The target was 4-coumarate--CoA ligase from Mesangiospermae, possibly a single domain of it.

Target sequence: MASHGDIGYVDVDDEVFIVDRMKELIKYKGFQVAPAELEALLISHPSIVDAAVISQKDEVAGEVPIAFVVRSDLKLNEVVVKEFISKQVVYYKRLHKVYFVDVIPRSSAGKIIRKDLRARLANSIA

Starting minibinder, 77 residues: SEAYLRVLIRRLLRKQKGMSREERDELMRAYIPYMLRAMPEISPQRMAEAFASLSGDPEVRAQFRRVLEEVAREMAQ

Computed backbone of the complex, before any changes:
């Protein structure tokens, strides 16, 4: 029952996250970065209710990871989120950018609709 | 389906372990508005039923229902 395209994670609180497929991996300077790993870490923060991570094209690195975060405390800012992740991952998994949003677009099955998040990037969200 | 609702409920139940009633109220007020906003097709009554099916603690269940009803009413304005 092996799947060559799936990557799974279980966080420290035993929450099982949906595995990433190989095509969802972020290629930072040749390193592979799994969105699900970063999403699990983000969600472990007491002031983060939901999160999604996608790749953004980058002239130097090829791709960089960026996060969309639903926060419960409006005082949570990008610097704090970046520091929270940086303390827990190797350097090439660090977040390049953090956007705060009201909702993570998801299908009825709970799958992140990454197309909608990429459309928000194209519209230069703050 | 209610798959993502269950994910959010389990997340809340895990985070609330060891919290006082007051701390749990704050946590619920952080999560419930998002649940209602992210899944507008699921009624508050159905959310309370889903929560009750996953929580074994009557006090926590009652608190969730109360906060849910309050938040849903406030958001309907």
């Amino acid at each position: 029952m092996a799947s060559h395209g799936d990557i799974g994670y279980v966080d420290v609180d035993d929450e099982v996250f949906i595995v990433d497929r190989m095509k969802e991996l972020i290629k930072y300077k040749g390193f592979q970065v799994a969105p699900a790993e970063l999403e699990a870490l983000l969600i472990s923060h007491p002031s983060i209710v939901d999160a999604a991570v996608i790749s953004q094209k980058d002239e130097v690195a090829g791709e960089v990871p960026i996060a969309f975060v639903v926060r419960s405390d409006l005082k949570l800012n990008e610097v704090v989120v970046k520091e929270f992740i940086s303390k827990q991952v190797v350097y090439y998994k660090r977040l390049h950018k953090v956007y705060f949003v009201d909702v993570i677009p998801r299908s009825s099955a709970g799958k992140i609709i990454r197309k909608d998040l990429r459309a928000r990037l194209a519209n230069s969200i703050a | 389906s209610e798959a993502y609702l269950r994910v959010l409920i389990r997340r809340l139940l895990r985070k609330q372990k060891g919290m006082s009633r007051e701390e749990r109220d704050e946590l619920m007020r952080a999560y419930i508005p998002y649940m209602l906003r992210a899944m507008p097709e699921i009624s508050p009554q159905r959310m309370a039923e889903a929560f009750a099916s996953l929580s074994g603690d009557p006090e926590v269940r009652a608190q969730f229902r109360r906060v849910l009803e309050e938040v849903a009413r406030e958001m309907a304005q």

All structures and binding effects here were predicted from computer-built interfaces, not measured.

## Variant 1: R11Q, R14F, Y34P

The binder's Arg11 and Arg14, in helix 1, formed salt bridges with target Asp50 and Glu15, respectively. Its Tyr34, in helix 2, lay against target Val49, Val70 and Val103 and hydrogen-bonded to Asp50 and the Ile104 backbone.

The predicted verdict was a large loss against the starting design. No reliable pose emerged. Removing two charges and putting proline in a helix could both have contributed.

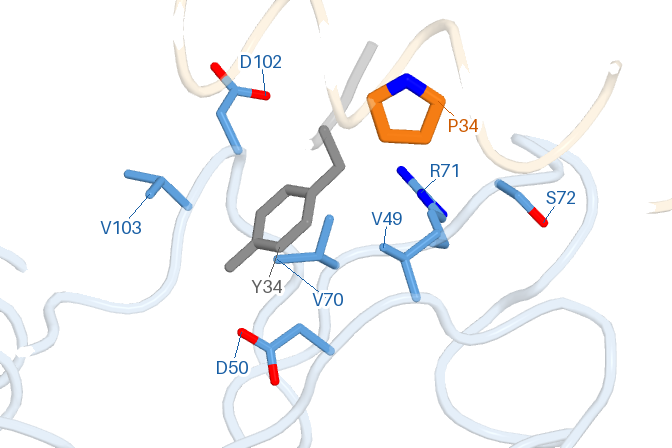
Y34P near target Val49, Asp50 and Val103, with the old side chain gray, the new one orange and target residues blue. Only one of the repeated predictions is pictured each time, with dashes for its possible hydrogen bonds; some don't hold up in repeat predictions, and the text doesn't count them.

## Variant 2: V7L, A30R, A38G

The binder's Val7 grazed target Glu15, while its Ala30 brushed target Val49 and Ser72, and its Ala38 target Val103.

The computed call on binding was strongly unfavorable, with no dependable placement. Such light contacts explained little, though glycine may have loosened helix 2.

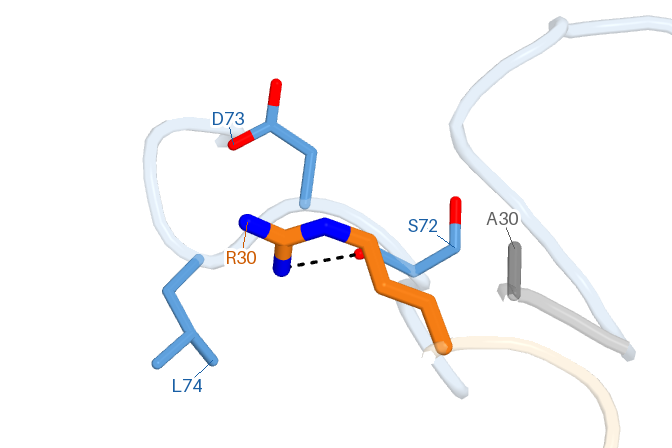
A30R near target Ser72, Asp73 and Leu74.

## Variant 3: R21P, R65E

Neither Arg21, in binder helix 2, nor Arg65, in helix 4, touched the target consistently.

Predicted recognition improved over the start, making this the running best. The new residues also stayed off the interface, but binder Tyr4 gained a hydrogen bond to target Arg106, suggesting an indirect effect.

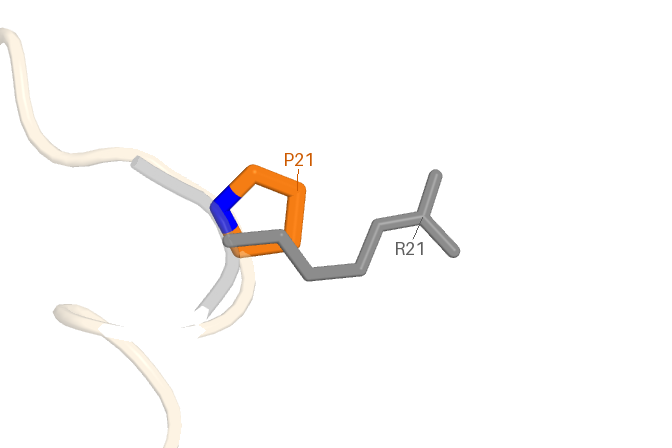
R21P, with no target residue close enough to draw.

## Variant 4: E2L, A3I, Y4R

Near the binder's N-terminus, Glu2 skimmed target Ser108 and Ala3 rested on target Ala109. Binder Tyr4 hydrogen-bonded to target Asp50 and Arg106 and lay against Gly110.

These mutations were expected to lower affinity sharply, and the binder found no convincing pose. Arginine may have been a poor substitute for a neutral ring linking oppositely charged residues.

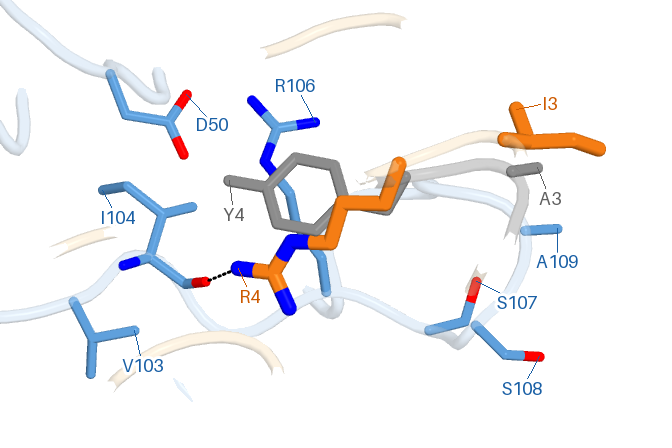
Y4R and A3I near target Asp50, Arg106 and Ala109.

## Variant 5: R14Q, Y31F, A38G

Binder Arg14 contacted target Asp13 and Glu15, binder Tyr31 leaned on target Val49, and binder Ala38 just reached target Val103.

The modelled verdict was a heavy loss. Phe31 kept its contact, but Gln14 and Gly38 had no lasting ones. The pose shifted, separating binder Arg11 from target Glu15, and binder Arg37 from target Asp102 and Val103. Lost charge pairing plausibly contributed.

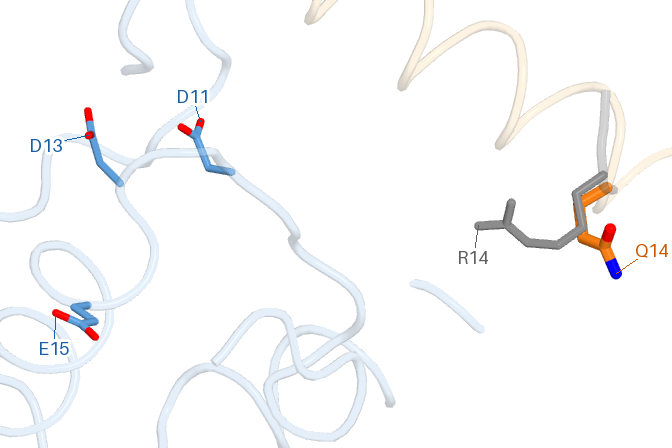
R14Q near target Asp11, Asp13 and Glu15.

## Variant 6: S1A, R11H, A30M

Binder Ser1 and Ala30 made only glancing contacts. Arg11, however, bridged target Glu15 and Asp50, lay against Ile43 and hydrogen-bonded to the Val49 backbone.

Evaluated for predicted binding, the variant was highly unfavorable and lacked a reliable pose. Histidine, shorter and mostly uncharged, probably could not span both acids.

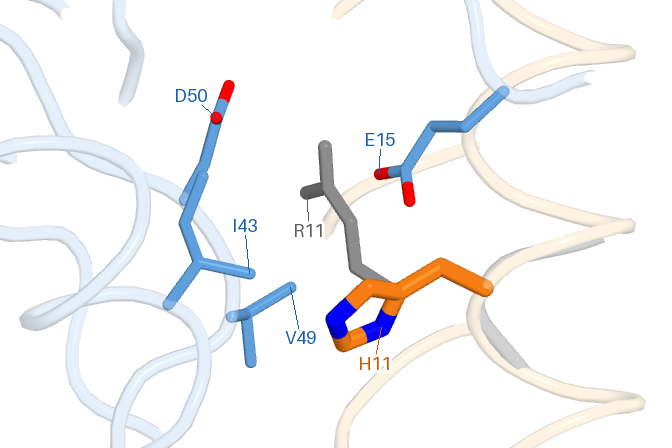
R11H overlaid on the earlier pose, near target Glu15, Ile43, Val49 and Asp50.

## Variant 7: A3S, Y4A, R11Q

In binder helix 1, Ala3 touched target Ala109, while Tyr4 and Arg11 both engaged target Asp50.

Predicted recognition was far poorer than in the running best. In a shifted pose, Ser3 only skimmed the target, Ala4 touched target Arg106 and Gln11 touched target Ile43. Binder Arg14 also lost its salt bridge. The remaining packing apparently could not replace the polar network.

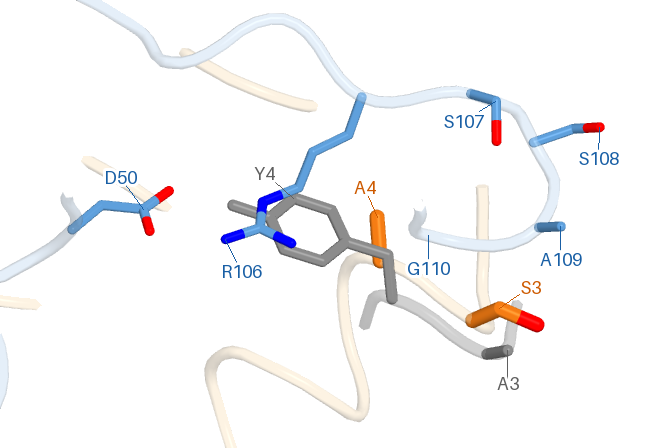
Y4A and A3S near target Asp50, Arg106 and Ala109.

## Variant 8: S1A, A30V

Binder Ser1 brushed target Ser108, and binder Ala30 sat at the edge of target Val49 and Ser72.

The pair was expected to lower affinity. Ala1 kept its faint contact, and Val30 pressed against target Ser72. The contacts left the loss unexplained, although branched valine generally suits helices less well than alanine.

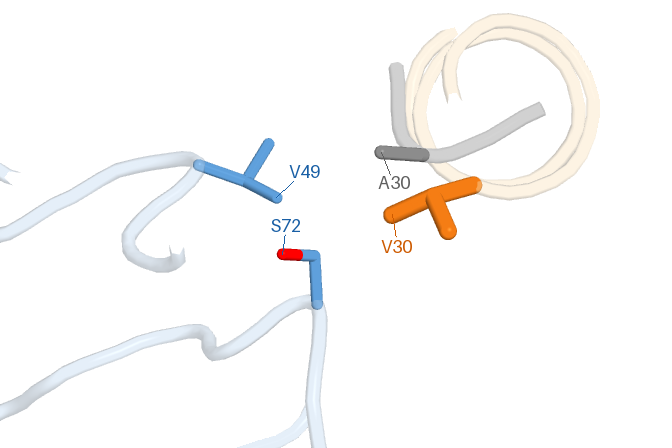
A30V beside target Val49 and Ser72.

## Variant 9: R11K, A30E, Y34L

Binder Arg11 and Tyr34 both bonded to target Asp50, with the tyrosine also covering the target's valine patch. Binder Ala30 bordered that patch.

The predicted verdict was a steep loss, with no settled pose. Lysine retained charge and leucine hydrophobicity, so arginine's forked tip or tyrosine's ring and hydroxyl may have mattered, as may the added glutamate.

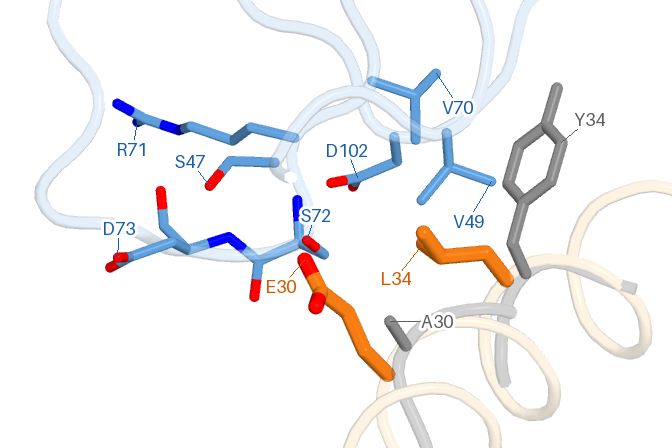
Y34L and A30E overlaid on the earlier pose, near target Val49, Val70 and Ser72.

## Variant 10: L27Q, R29K, M35F

Leu27, Arg29 and Met35, all in binder helix 2, had no persistent target contacts.

The computed call on binding was unfavorable. Their replacements made none either, yet binder Arg11 lost its bridge to target Glu15, and binder Arg37 left target Val103. Altered packing within the binder may have reached the interface.

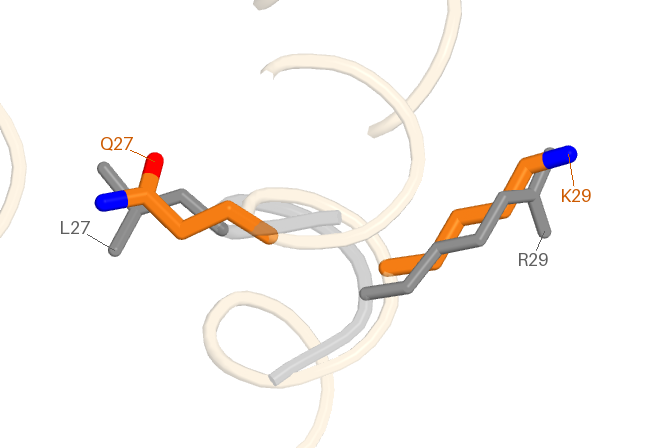
L27Q and R29K, with no target residue within drawing range.

## Variant 11: V7T, M35F, R37K

Binder Val7 rested on target Val16, while Met35 stayed off the interface. Binder Arg37 hydrogen-bonded to the target's Asp102 backbone and touched Val103.

Modelled recognition fell below that of the running best. Thr7 only grazed target Asp13, Phe35 remained uninvolved, and Lys37 kept the packing without the hydrogen bond. Losing either that bond or valine's hydrophobic contact could have hurt.

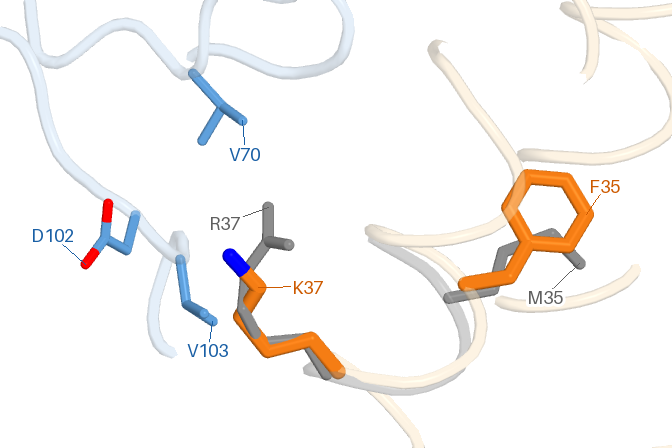
R37K and M35F with target Val70, Asp102 and Val103.

## Variant 12: A3Q, R11E, A38D

Binder Ala3 met target Ala109, and binder Ala38 brushed target Val103. The binder's Arg11 paired with target Glu15 and Asp50.

Affinity was expected to drop greatly, and no trustworthy pose appeared. Glutamate between two target acids would likely turn attraction into repulsion.

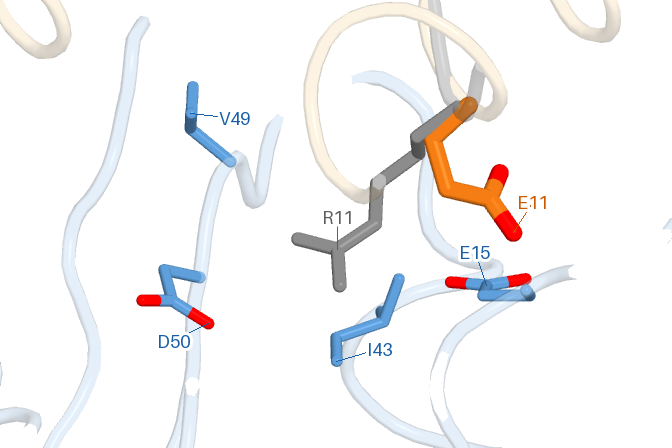
R11E overlaid on the earlier pose, near target Glu15 and Asp50.

## Variant 13: R11L, R37S

These binder arginines tied helix 1 to target Glu15 and Asp50, and helix 2 to target Asp102 and Val103.

The computed verdict was a large loss. The binder adopted a different pose, with Leu11 on target Ile18 and Ser37 on target Met22. Together, the arginines had probably helped fix its position.

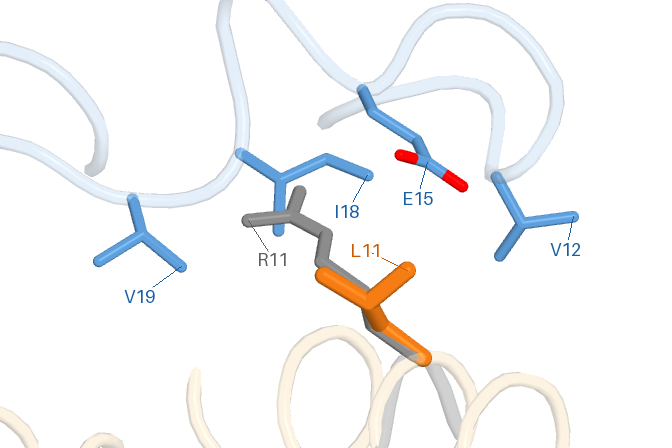
R11L, with the earlier binder overlaid on the variant's pose, near target Glu15, Ile18 and Val19.

## Variant 14: P33A, E49R, M75A

Binder Pro33, Glu49 and Met75, in helices 2, 3 and 4, lacked sustained target contacts.

The call on predicted binding was favorable, and all three mutations joined the running best. None gained a contact, and binder Arg37 even lost its packing against target Val103. Replacing proline may have steadied the helix beside binder Tyr34, but that mutation was never tested alone.

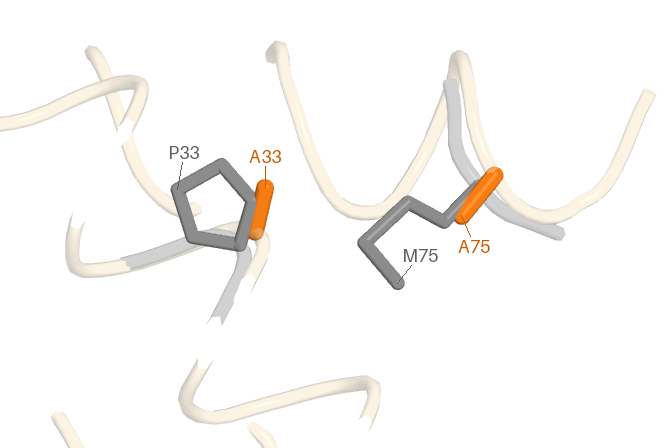
P33A and M75A, with no target residue near enough to show.

## Variant 15: Q16M, M39F, E69A

The binder's Gln16 in helix 1, Met39 in a loop and Glu69 in helix 4 made no regular contact with the target.

Predicted recognition improved over the running best, so these mutations were carried forward. The replacements also stayed off the interface, leaving the gain unexplained by contacts. Better internal packing was one possibility.

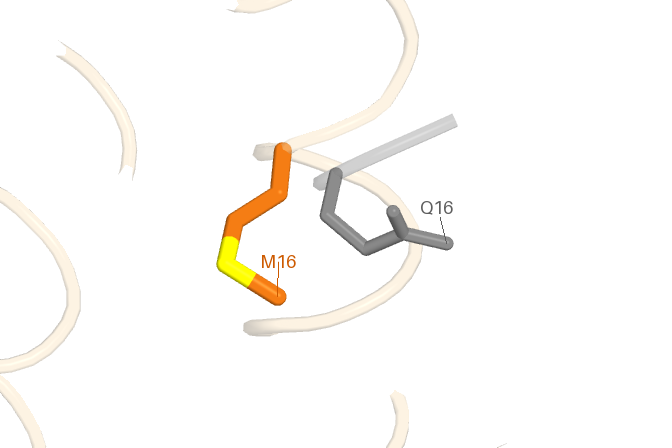
Q16M, with no target residue close enough to appear.

## Variant 16: Y4R, Y31M, A38L

Binder Tyr4 linked target Asp50 and Arg106, binder Tyr31 rested on target Val49, and binder Ala38 grazed target Val103.

The mutations were expected to reduce affinity substantially. Met31 and Leu38 packed against those valines, but binder Lys15 lost contact with target Pro46. Arg4 formed a salt bridge with target Asp50 while sitting close to target Arg106, where repulsion may have outweighed the benefit.

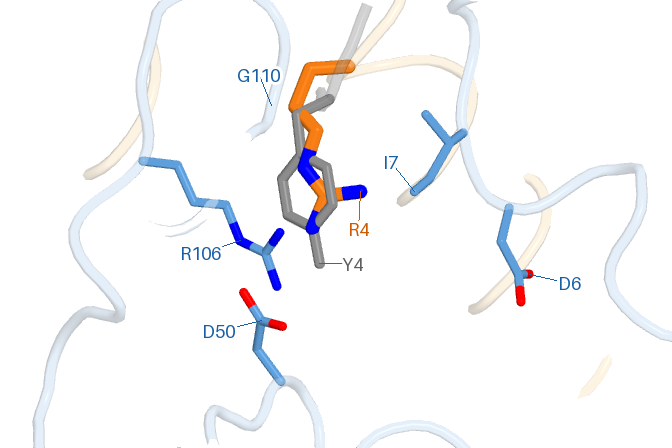
Y4R near target Asp50, Arg106 and Gly110.

## The design and its lessons

Variant 15 was the best overall, with predicted binding far better than the start. It carried Q16M, R21P, P33A, M39F, E49R, R65E, E69A and M75A.

Final sequence: SEAYLRVLIRRLLRKMKGMSPEERDELMRAYIAYMLRAFPEISPQRMARAFASLSGDPEVRAQFERVLAEVAREAAQ

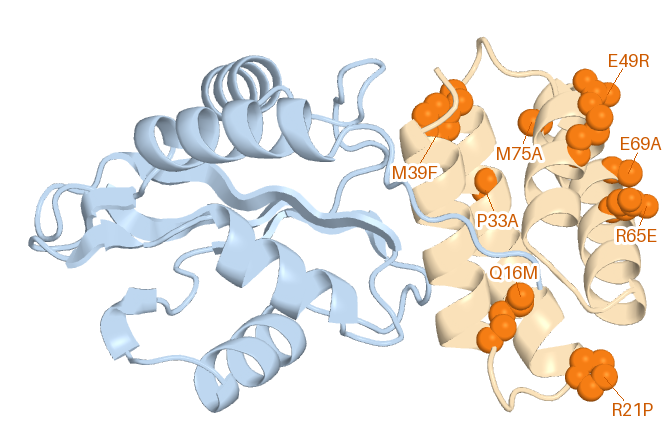
The final complex, with the target pale blue, the binder pale orange and side chains changed from the start as orange spheres.

The predictions favored surrounding target Asp50 with three binder residues. Position 4 suited a neutral tyrosine that also bonded to target Arg106. Position 11 suited arginine, supplying a salt bridge and a hydrogen bond to the target's Val49 backbone. Position 34 suited tyrosine, combining hydrogen bonds with a ring over target Val49, Val70 and Val103.

Around that core, the favored binder used long, basic side chains to reach target backbone: Lys15 to Ile43, His45 and Ile48, and Arg37 to Asp102. It kept a small Ala30 against target Ser72 and an aromatic Tyr31 on target Val49.

Because mutations always came in groups, individual effects remained inferences. Still, the predictions argued against shortening binder Arg11 or reversing its charge, placing positive charge beside target Arg106, or putting proline or glycine on the contact face of helix 2. They favored preserving the interface and exploring positions outside it, where every gain arose, though not every change helped.